A lysine in a loop near the N terminus marks one edge of this site on a TetR family transcriptional regulator from Bacillota. It offers a partner both a positive charge and a long, nonpolar stem.

Target sequence: MTLNEKVTMKDLLSEGLYILMQQKPFEKITIKQICDKTGVIRGTFYNHFMDKYEALEYLIHRMFYKGIEHESNPQIIKHIFQTVSDDRDFFKSCYRITGQNGFEDLMSNVFKEIFRNVFSYLDVSRLDSRFTVDFLVDYYANDLLYFLKYWISRNFEPDVETYYAKIDILFKNSIKELNIRYMDKS

Starting 64-residue minibinder: MKKYQIVFEDGDELRVKTNDPDDLLRQLKESGSIIVPFPDDGDDEGKAIEVSFDSPVKSLEEID

Computed backbone of the complex, before any changes:
């Protein structure tokens, strides 16, 4: 019994989806099956989600934020890779979703929302006029998507600690800083 | 254990099984949340979770 966990209707529905995804491919899951698993009616599902793809985006977002106190905390990026490493089979099943609303679209939407939260306290008056928050969100979301896709395609090698350390270096350094900081000084 | 349909003022509906529907209604009215069996494949005695609701309960009626 999870007495210390209080969940919403969206959380309940997304957990039902997670359970079904352990049993069959996402494309074979129906909204009726999600409703039957969770004890809600179809109308209740549609009160919260437009379709099962939105429910999956919610589920993945919720998984990435588990244990994170503040949505703006940039430590979320490390937590994303740890979450994927801890549930490889689930994220492999997501990776297999093709076509429109497939893996790339789903994860891009999730990562854009995450970076909107990370930049939520950015002082726009101090931002260079050549940048918008939307530009930054799009840039970093696609960057993160590239790193995740690459890692999954290599069957999660190297281990999460090693892989995140490489990403952290790239996120913290401009191309110029990499050349200065890590130049061969022989 | 009998089945009940919970209808909320916002139109959400949830089916639950309970031996004590009066206590279930009390929880909904007092805290806005209830402890329900966690949906699990074929295991009605499985995990339980606390589900919170943004809307007041409208009705609780037994169903087959």
């Amino acid at each position: 019994m999870t007495l210390n966990e209080k969940v919403t209707m969206k959380d309940l529905l997304s957990e039902g989806l997670y359970i079904l995804m352990q049993q069959k491919p996402f494309e074979k899951i129906t909204i009726k099956q999600i409703c039957d698993k969770t004890g809600v009616i179809r109308g209740t599902f549609y009160n919260h989600f437009m379709d099962k793809y939105e429910a999956l985006e919610y589920l993945i977002h919720r998984m990435f934020y588990k244990g994170i106190e503040h949505e703006s905390n940039p430590q979320i990026i490390k937590h994303i890779f740890q979450t994927v490493s801890d549930d490889r089979d689930f994220f492999k099943s997501c990776y297999r979703i093709t076509g429109q609303n497939g893996f790339e679209d789903l994860m891009s939407n999730v990562f854009k929302e995450i970076f909107r939260n990370v930049f939520s306290y950015l002082d726009v008056s101090r931002l260079d006029s050549r940048f918008t928050v939307d530009f930054l969100v799009d840039y970093y979301a696609n960057d993160l998507l590239y790193f995740l896709k690459y890692w999954i395609s290599r069957n999660f090698e190297p281990d999460v600690e090693t892989y995140y350390a490489k990403i952290d270096i790239l996120f913290k350094n401009s191309i110029k800083e990499l050349n200065i900081r890590y130049m061969d000084k022989s | 254990m009998k089945k009940y349909q919970i209808v909320f003022e916002d139109g959400d509906e949830l089916r639950v099984k309970t031996n004590d529907p009066d206590d279930l209604l009390r929880q909904l009215k007092e805290s806005g949340s209830i402890i329900v069996p966690f949906p699990d494949d074929g295991d009605d005695e499985g995990k339980a979770i606390e589900v919170s609701f943004d809307s007041p309960v409208k009705s609780l009626e037994e169903i087959d």

All structures here are predicted, and the binding outcomes are computed from them rather than measured. The binder's second strand pairs with the backbone at target Gly39, and its fourth with target Val7, beside that lysine, target Lys6. Each variant changes the current lead, initially the starting design, and only a better-ranked variant is carried forward. Residues belong to the binder unless marked as the target's.

Problem: Asp41 hydrogen-bonds to target Gln23, and Glu50 lies against target Lys6. What follows from Asp41 to Glu and Glu50 to Arg?

Solution: The variant ranks about the same. Both contacts vanish, so they may be dispensable, or offset by new packing from Leu14 and Val51.

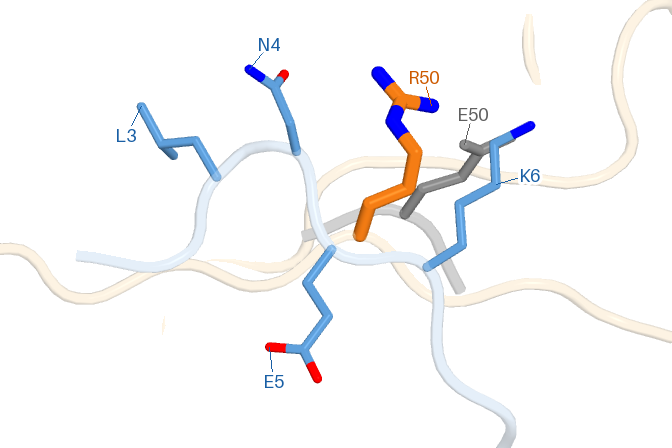
Glu50 to Arg near target Lys6, with the old side chain gray, the new one orange and target residues blue. These views use one predicted model apiece and draw its polar contacts as dashes; the description keeps to bonds found in a majority of the models.

Problem: Gln5 grazes target Ile41, while Glu50 meets target Lys6. How do Gln5 to Glu and Glu50 to Met fare?

Solution: The modelled interaction gets weaker. Both positions keep their contacts, leaving the drop unexplained.

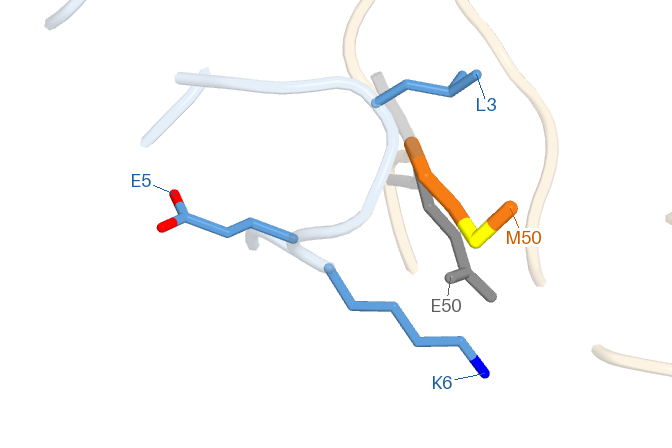
Glu50 to Met beside target Leu3, Glu5 and Lys6.

Problem: On the second strand, Glu13 contacts target Ile41 and Thr44, and Arg15 contacts target Gly39 and Val40. What about Glu13 to Gln with Arg15 to Ser?

Solution: This far better predicted binder becomes the current lead. Gln13 keeps the old contacts, Ser15 adds a hydrogen bond to the backbone of target Gly39, and Pro39 reaches target Ile19. Neutral polar groups may suit this strand pairing, though neither change is isolated.

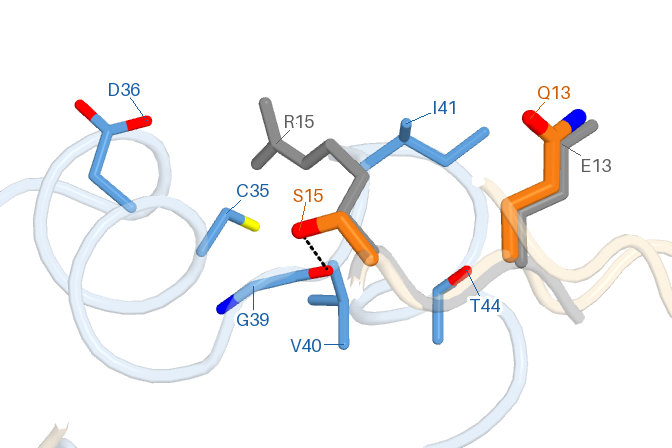
Glu13 to Gln and Arg15 to Ser along target Gly39, Ile41 and Thr44.

Problem: Loop residue Lys47 brushes target Met1, and fourth-strand Ile49 skims target Val7 and Leu12. What do Lys47 to Tyr and Ile49 to Leu do?

Solution: The ranking hardly moves. Tyr47 hydrogen-bonds to target Glu15, and Leu49 settles against target Val7, Leu12 and Glu15. Contacts lost at Pro39 and Ser52 may cancel these gains.

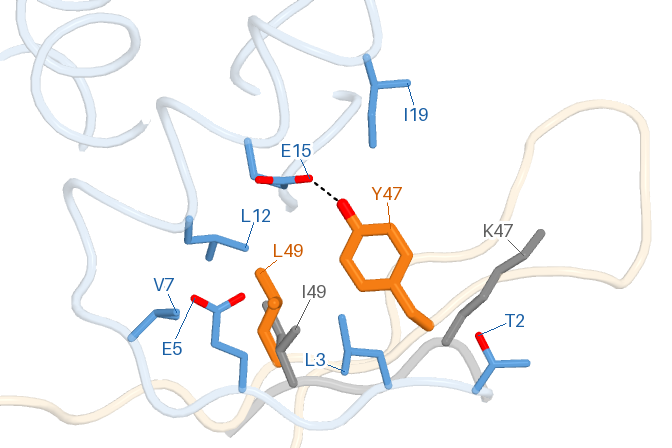
Ile49 to Leu and Lys47 to Tyr near target Val7, Leu12 and Glu15.

Problem: Leu14 rests on target Gly39, and Ser52 contacts target Lys6 and Val7. Where do Leu14 to Val and Ser52 to Glu rank?

Solution: They rank far worse. Glu52 forms a salt bridge with target Lys6, but the shorter Val14 scarcely reaches the target, which is the likelier cause.

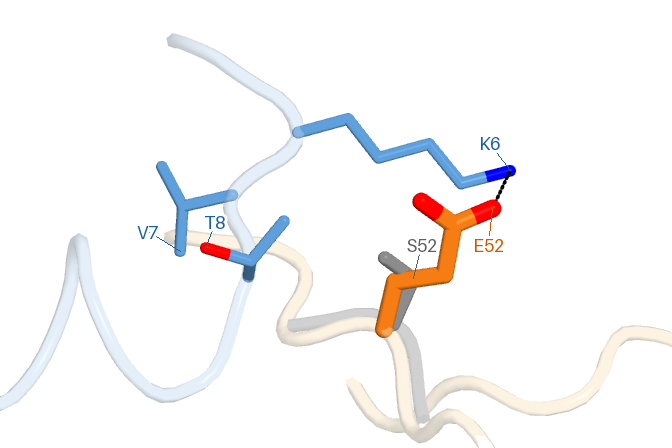
Ser52 to Glu beside target Lys6, Val7 and Thr8.

Problem: With Leu14 on target Gly39 and Glu50 on target Lys6, what comes of Leu14 to Val plus Glu50 to Tyr?

Solution: The result is a far poorer predicted binder. Tyr50 adds contact with target Leu3, but Val14 again loses its packing, strengthening the suspicion against valine.

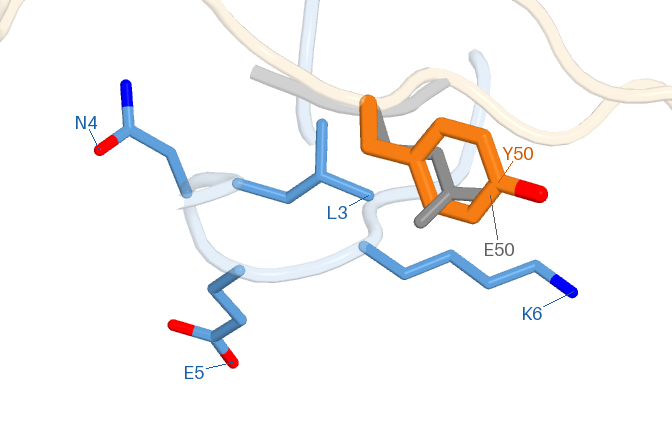
Glu50 to Tyr near target Leu3 and Lys6.

Problem: Asp12 hydrogen-bonds to target Asn47 and His48, while Leu14, Ala48 and Glu50 touch target Gly39, Met1 and Lys6, respectively. What happens with Asp12 to Leu, Leu14 to Tyr, Ala48 to Gln and Glu50 to Asp?

Solution: The variant ranks far worse. No reliable placement emerges, so the cause is uncertain, although leucine's side chain cannot replace aspartate's hydrogen bonds.

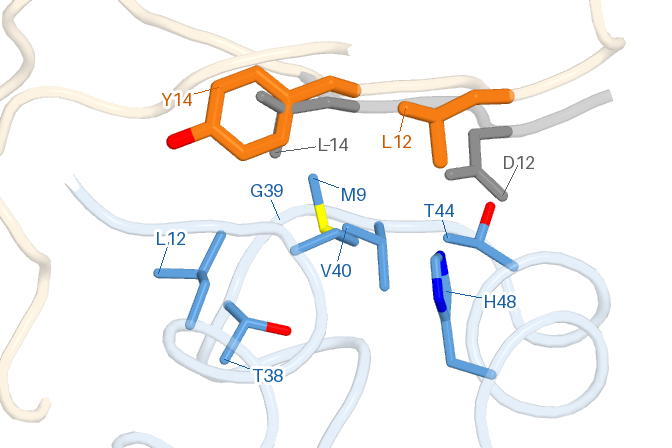
Leu14 to Tyr and Asp12 to Leu with target Gly39, Thr44 and His48.

Problem: Gly11 skims target Thr44; Phe38 sits among target Leu12, Glu15, Ile19 and Thr38; Ala48 and Val51 meet target Met1 and Val7, respectively. How do Gly11 to Lys, Phe38 to Tyr, Ala48 to Asn and Val51 to Ser compare?

Solution: The modelled interaction gets much weaker. Tyr38 hydrogen-bonds to target Glu15 but leaves target Leu12 and Thr38, while Asn48 and Ser51 make only glancing contact. Lost nonpolar packing is a plausible reason.

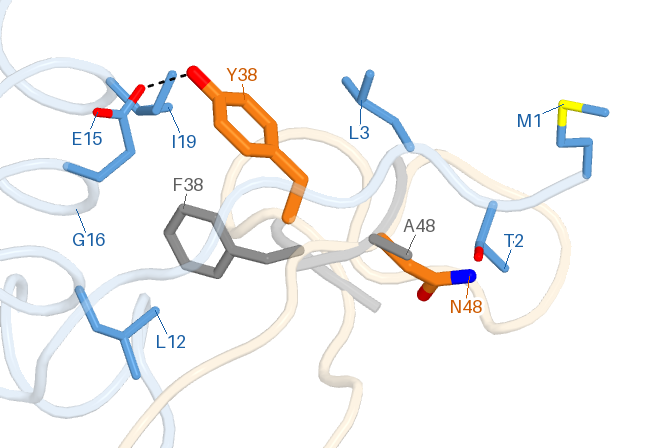
Phe38 to Tyr and Ala48 to Asn near target Met1, Glu15 and Ile19.

Problem: Gln13, Pro39, Ala48 and Glu50 lie against target Ile41, Ile19, Met1 and Lys6, respectively. What of Gln13 to Val, Pro39 to Leu, Ala48 to Lys and Glu50 to Asp?

Solution: This is a poorer predicted binder. Val13 preserves its contacts and Leu39 gains a backbone bond to target Lys37. Packing lost at positions 48 and 50, and hydrogen bonds lost from Ser15 and Ser52, may outweigh that.

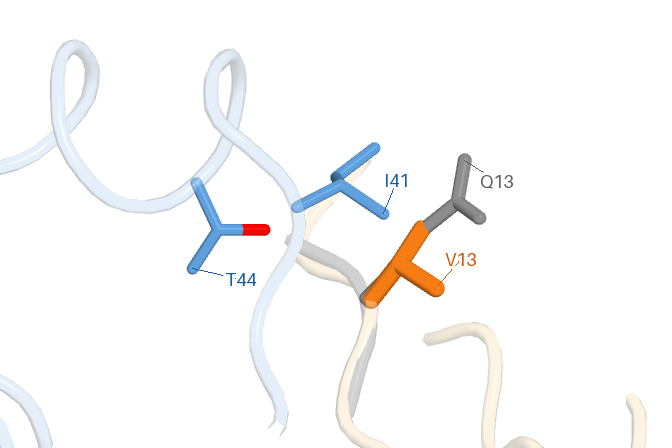
Gln13 to Val beside target Ile41 and Thr44.

Problem: Glu50 and Ser52 flank target Lys6, Ser33 grazes it, and Ile49 skims target Val7 and Leu12. What results from Ser33 to Ala, Ile49 to Leu, Glu50 to Tyr and Ser52 to Glu?

Solution: The variant ranks better and becomes the current lead. Ala33, Tyr50 and Glu52 surround target Lys6, with Glu52 forming a salt bridge, while Leu49 nestles among target Met1, Val7, Leu12 and Glu15. The benefit may depend on the combination, since three of these changes appear in earlier variants that bring no gain.

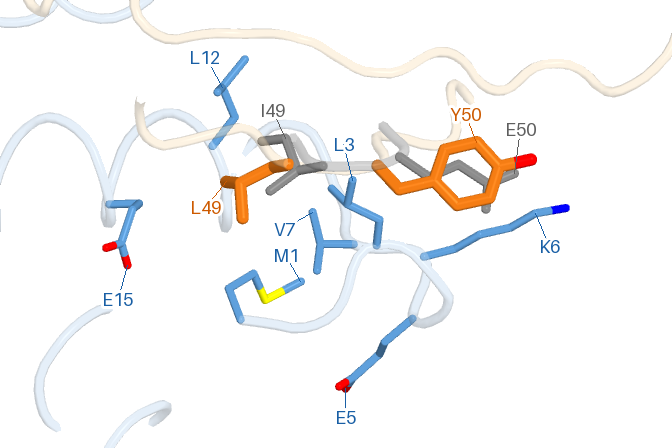
Ile49 to Leu and Glu50 to Tyr among target Leu3, Lys6, Val7 and Leu12.

Problem: Gln13 and Ser15 pair with target Ile41 and Gly39, Asp40 has no lasting contact, and Ala48 now only brushes target Met1. How do Gln13 to Lys, Ser15 to Asp, Asp40 to Asn and Ala48 to Val fare?

Solution: Predicted binding is far poorer. Asn40 gains bonds to target Asp36 and Lys37, but positions 13 and 15 each lose a hydrogen bond, suggesting again that charge suits them badly.

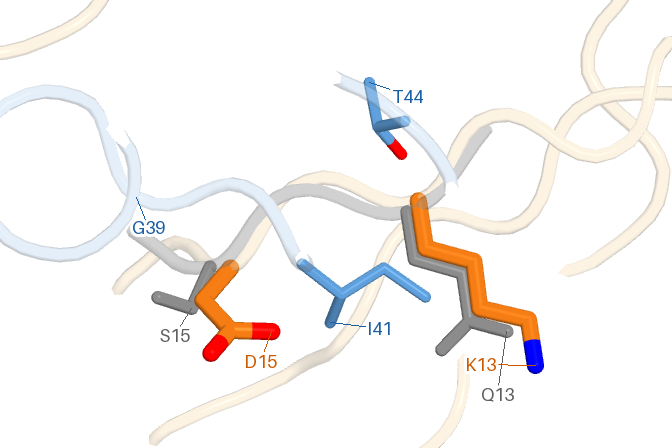
Gln13 to Lys and Ser15 to Asp along target Gly39, Ile41 and Thr44.

Problem: Leu14 touches target Gly39, Val36 and Leu49 meet target Leu12, and Lys47 now forms a salt bridge with target Glu15. What about Leu14 to Lys, Val36 to Leu, Lys47 to Arg and Leu49 to Asp?

Solution: The variant ranks far worse and cannot be placed with confidence. Swapping two packed leucines for charged residues, which prefer water, is probably costly.

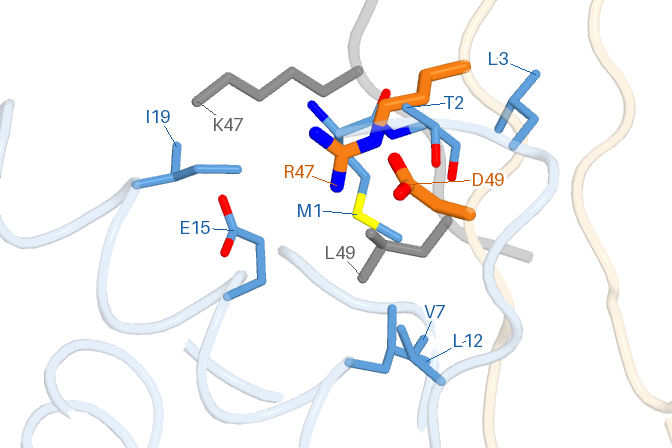
Leu49 to Asp and Lys47 to Arg, laid onto the current lead's pose, near target Val7, Leu12 and Glu15.

Problem: Leu14 rests on target Gly39, while Lys47 engages target Glu15 and Ile19. What do Leu14 to Val and Lys47 to Tyr bring?

Solution: The modelled interaction weakens. Val14 again falls short, and Tyr47 keeps target Ile19 but gives up the salt bridge. Either loss could contribute.

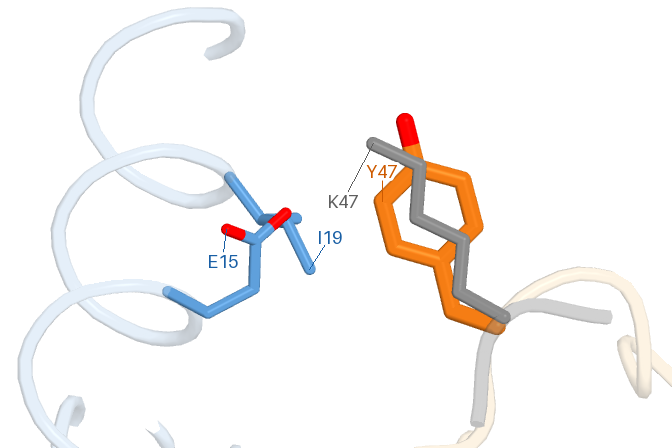
Lys47 to Tyr beside target Glu15 and Ile19.

Problem: Gln13 and Leu14 contact target Ile41 and Gly39, Asp40 is free, and Leu49 lies among target Met1, Val7, Leu12 and Glu15. Where do Gln13 to Asn, Leu14 to Ile, Asp40 to Asn and Leu49 to Val rank?

Solution: They rank worse. Ile14 shifts to target Val40 and Asn40 adds hydrogen bonds, but Asn13 loses its backbone bond to target Ile41 and Val49 retains only target Met1. Those losses probably dominate.

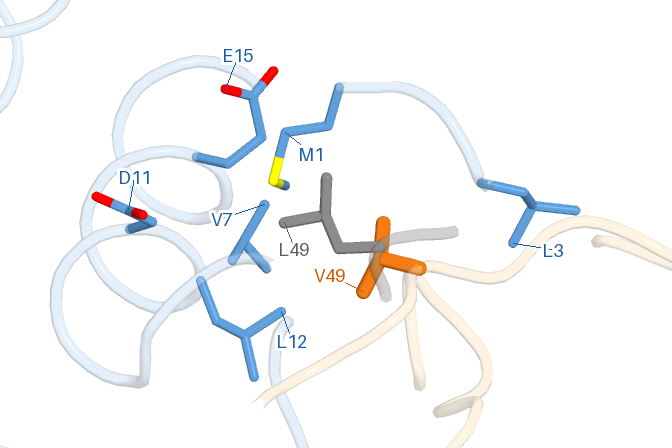
Leu49 to Val near target Met1, Val7 and Leu12.

Problem: On the third strand, Ala33 touches target Lys6 and Ile35 grazes target Leu3. What follows from Ala33 to Arg and Ile35 to Gln?

Solution: This is a far poorer predicted binder. Gln35 finds no stable partner, and Arg33 puts a positive charge beside target Lys6, likely causing repulsion.

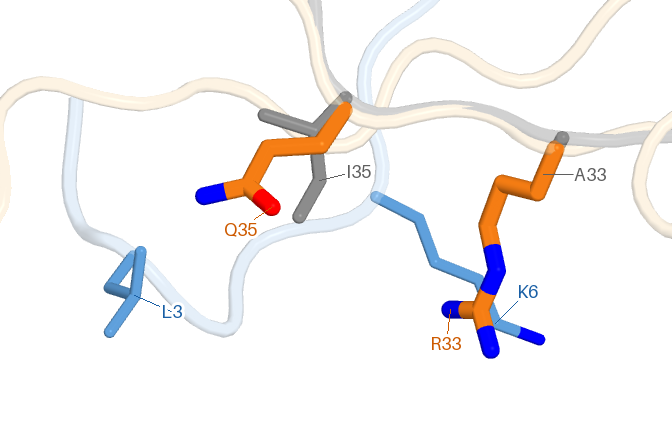
Ala33 to Arg and Ile35 to Gln beside target Leu3 and Lys6.

The best design overall carries Glu13 to Gln, Arg15 to Ser, Ser33 to Ala, Ile49 to Leu, Glu50 to Tyr and Ser52 to Glu. It ranks far better than the start, with a confidently predicted interface.

Final sequence: MKKYQIVFEDGDQLSVKTNDPDDLLRQLKESGAIIVPFPDDGDDEGKALYVEFDSPVKSLEEID

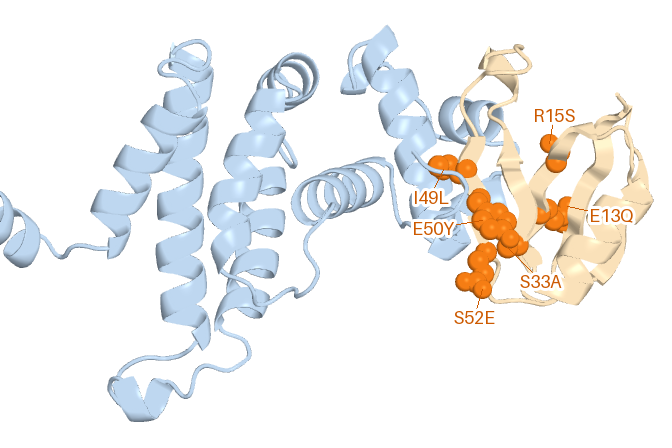
The final complex, with the target pale blue, the binder pale orange and the changed side chains as orange spheres.

The predictions favor two strands paired with the target's backbone, though the grouped changes make each position's preference an inference. On the second strand, they favor Asp12 bonding to target Asn47 and His48, neutral polar residues at 13 and 15, and leucine at 14. On the fourth, they favor nonpolar Leu49 and Val51, which join loop residue Phe38 around target Leu12, while Lys47 pairs with target Glu15. Target Lys6 appears best served by a small residue at 33, an aromatic at 50 and an acid at 52. The predictions argue against positive charge at 33, charges at 13 and 15, and shorter or polar replacements at 14, 49 and 51.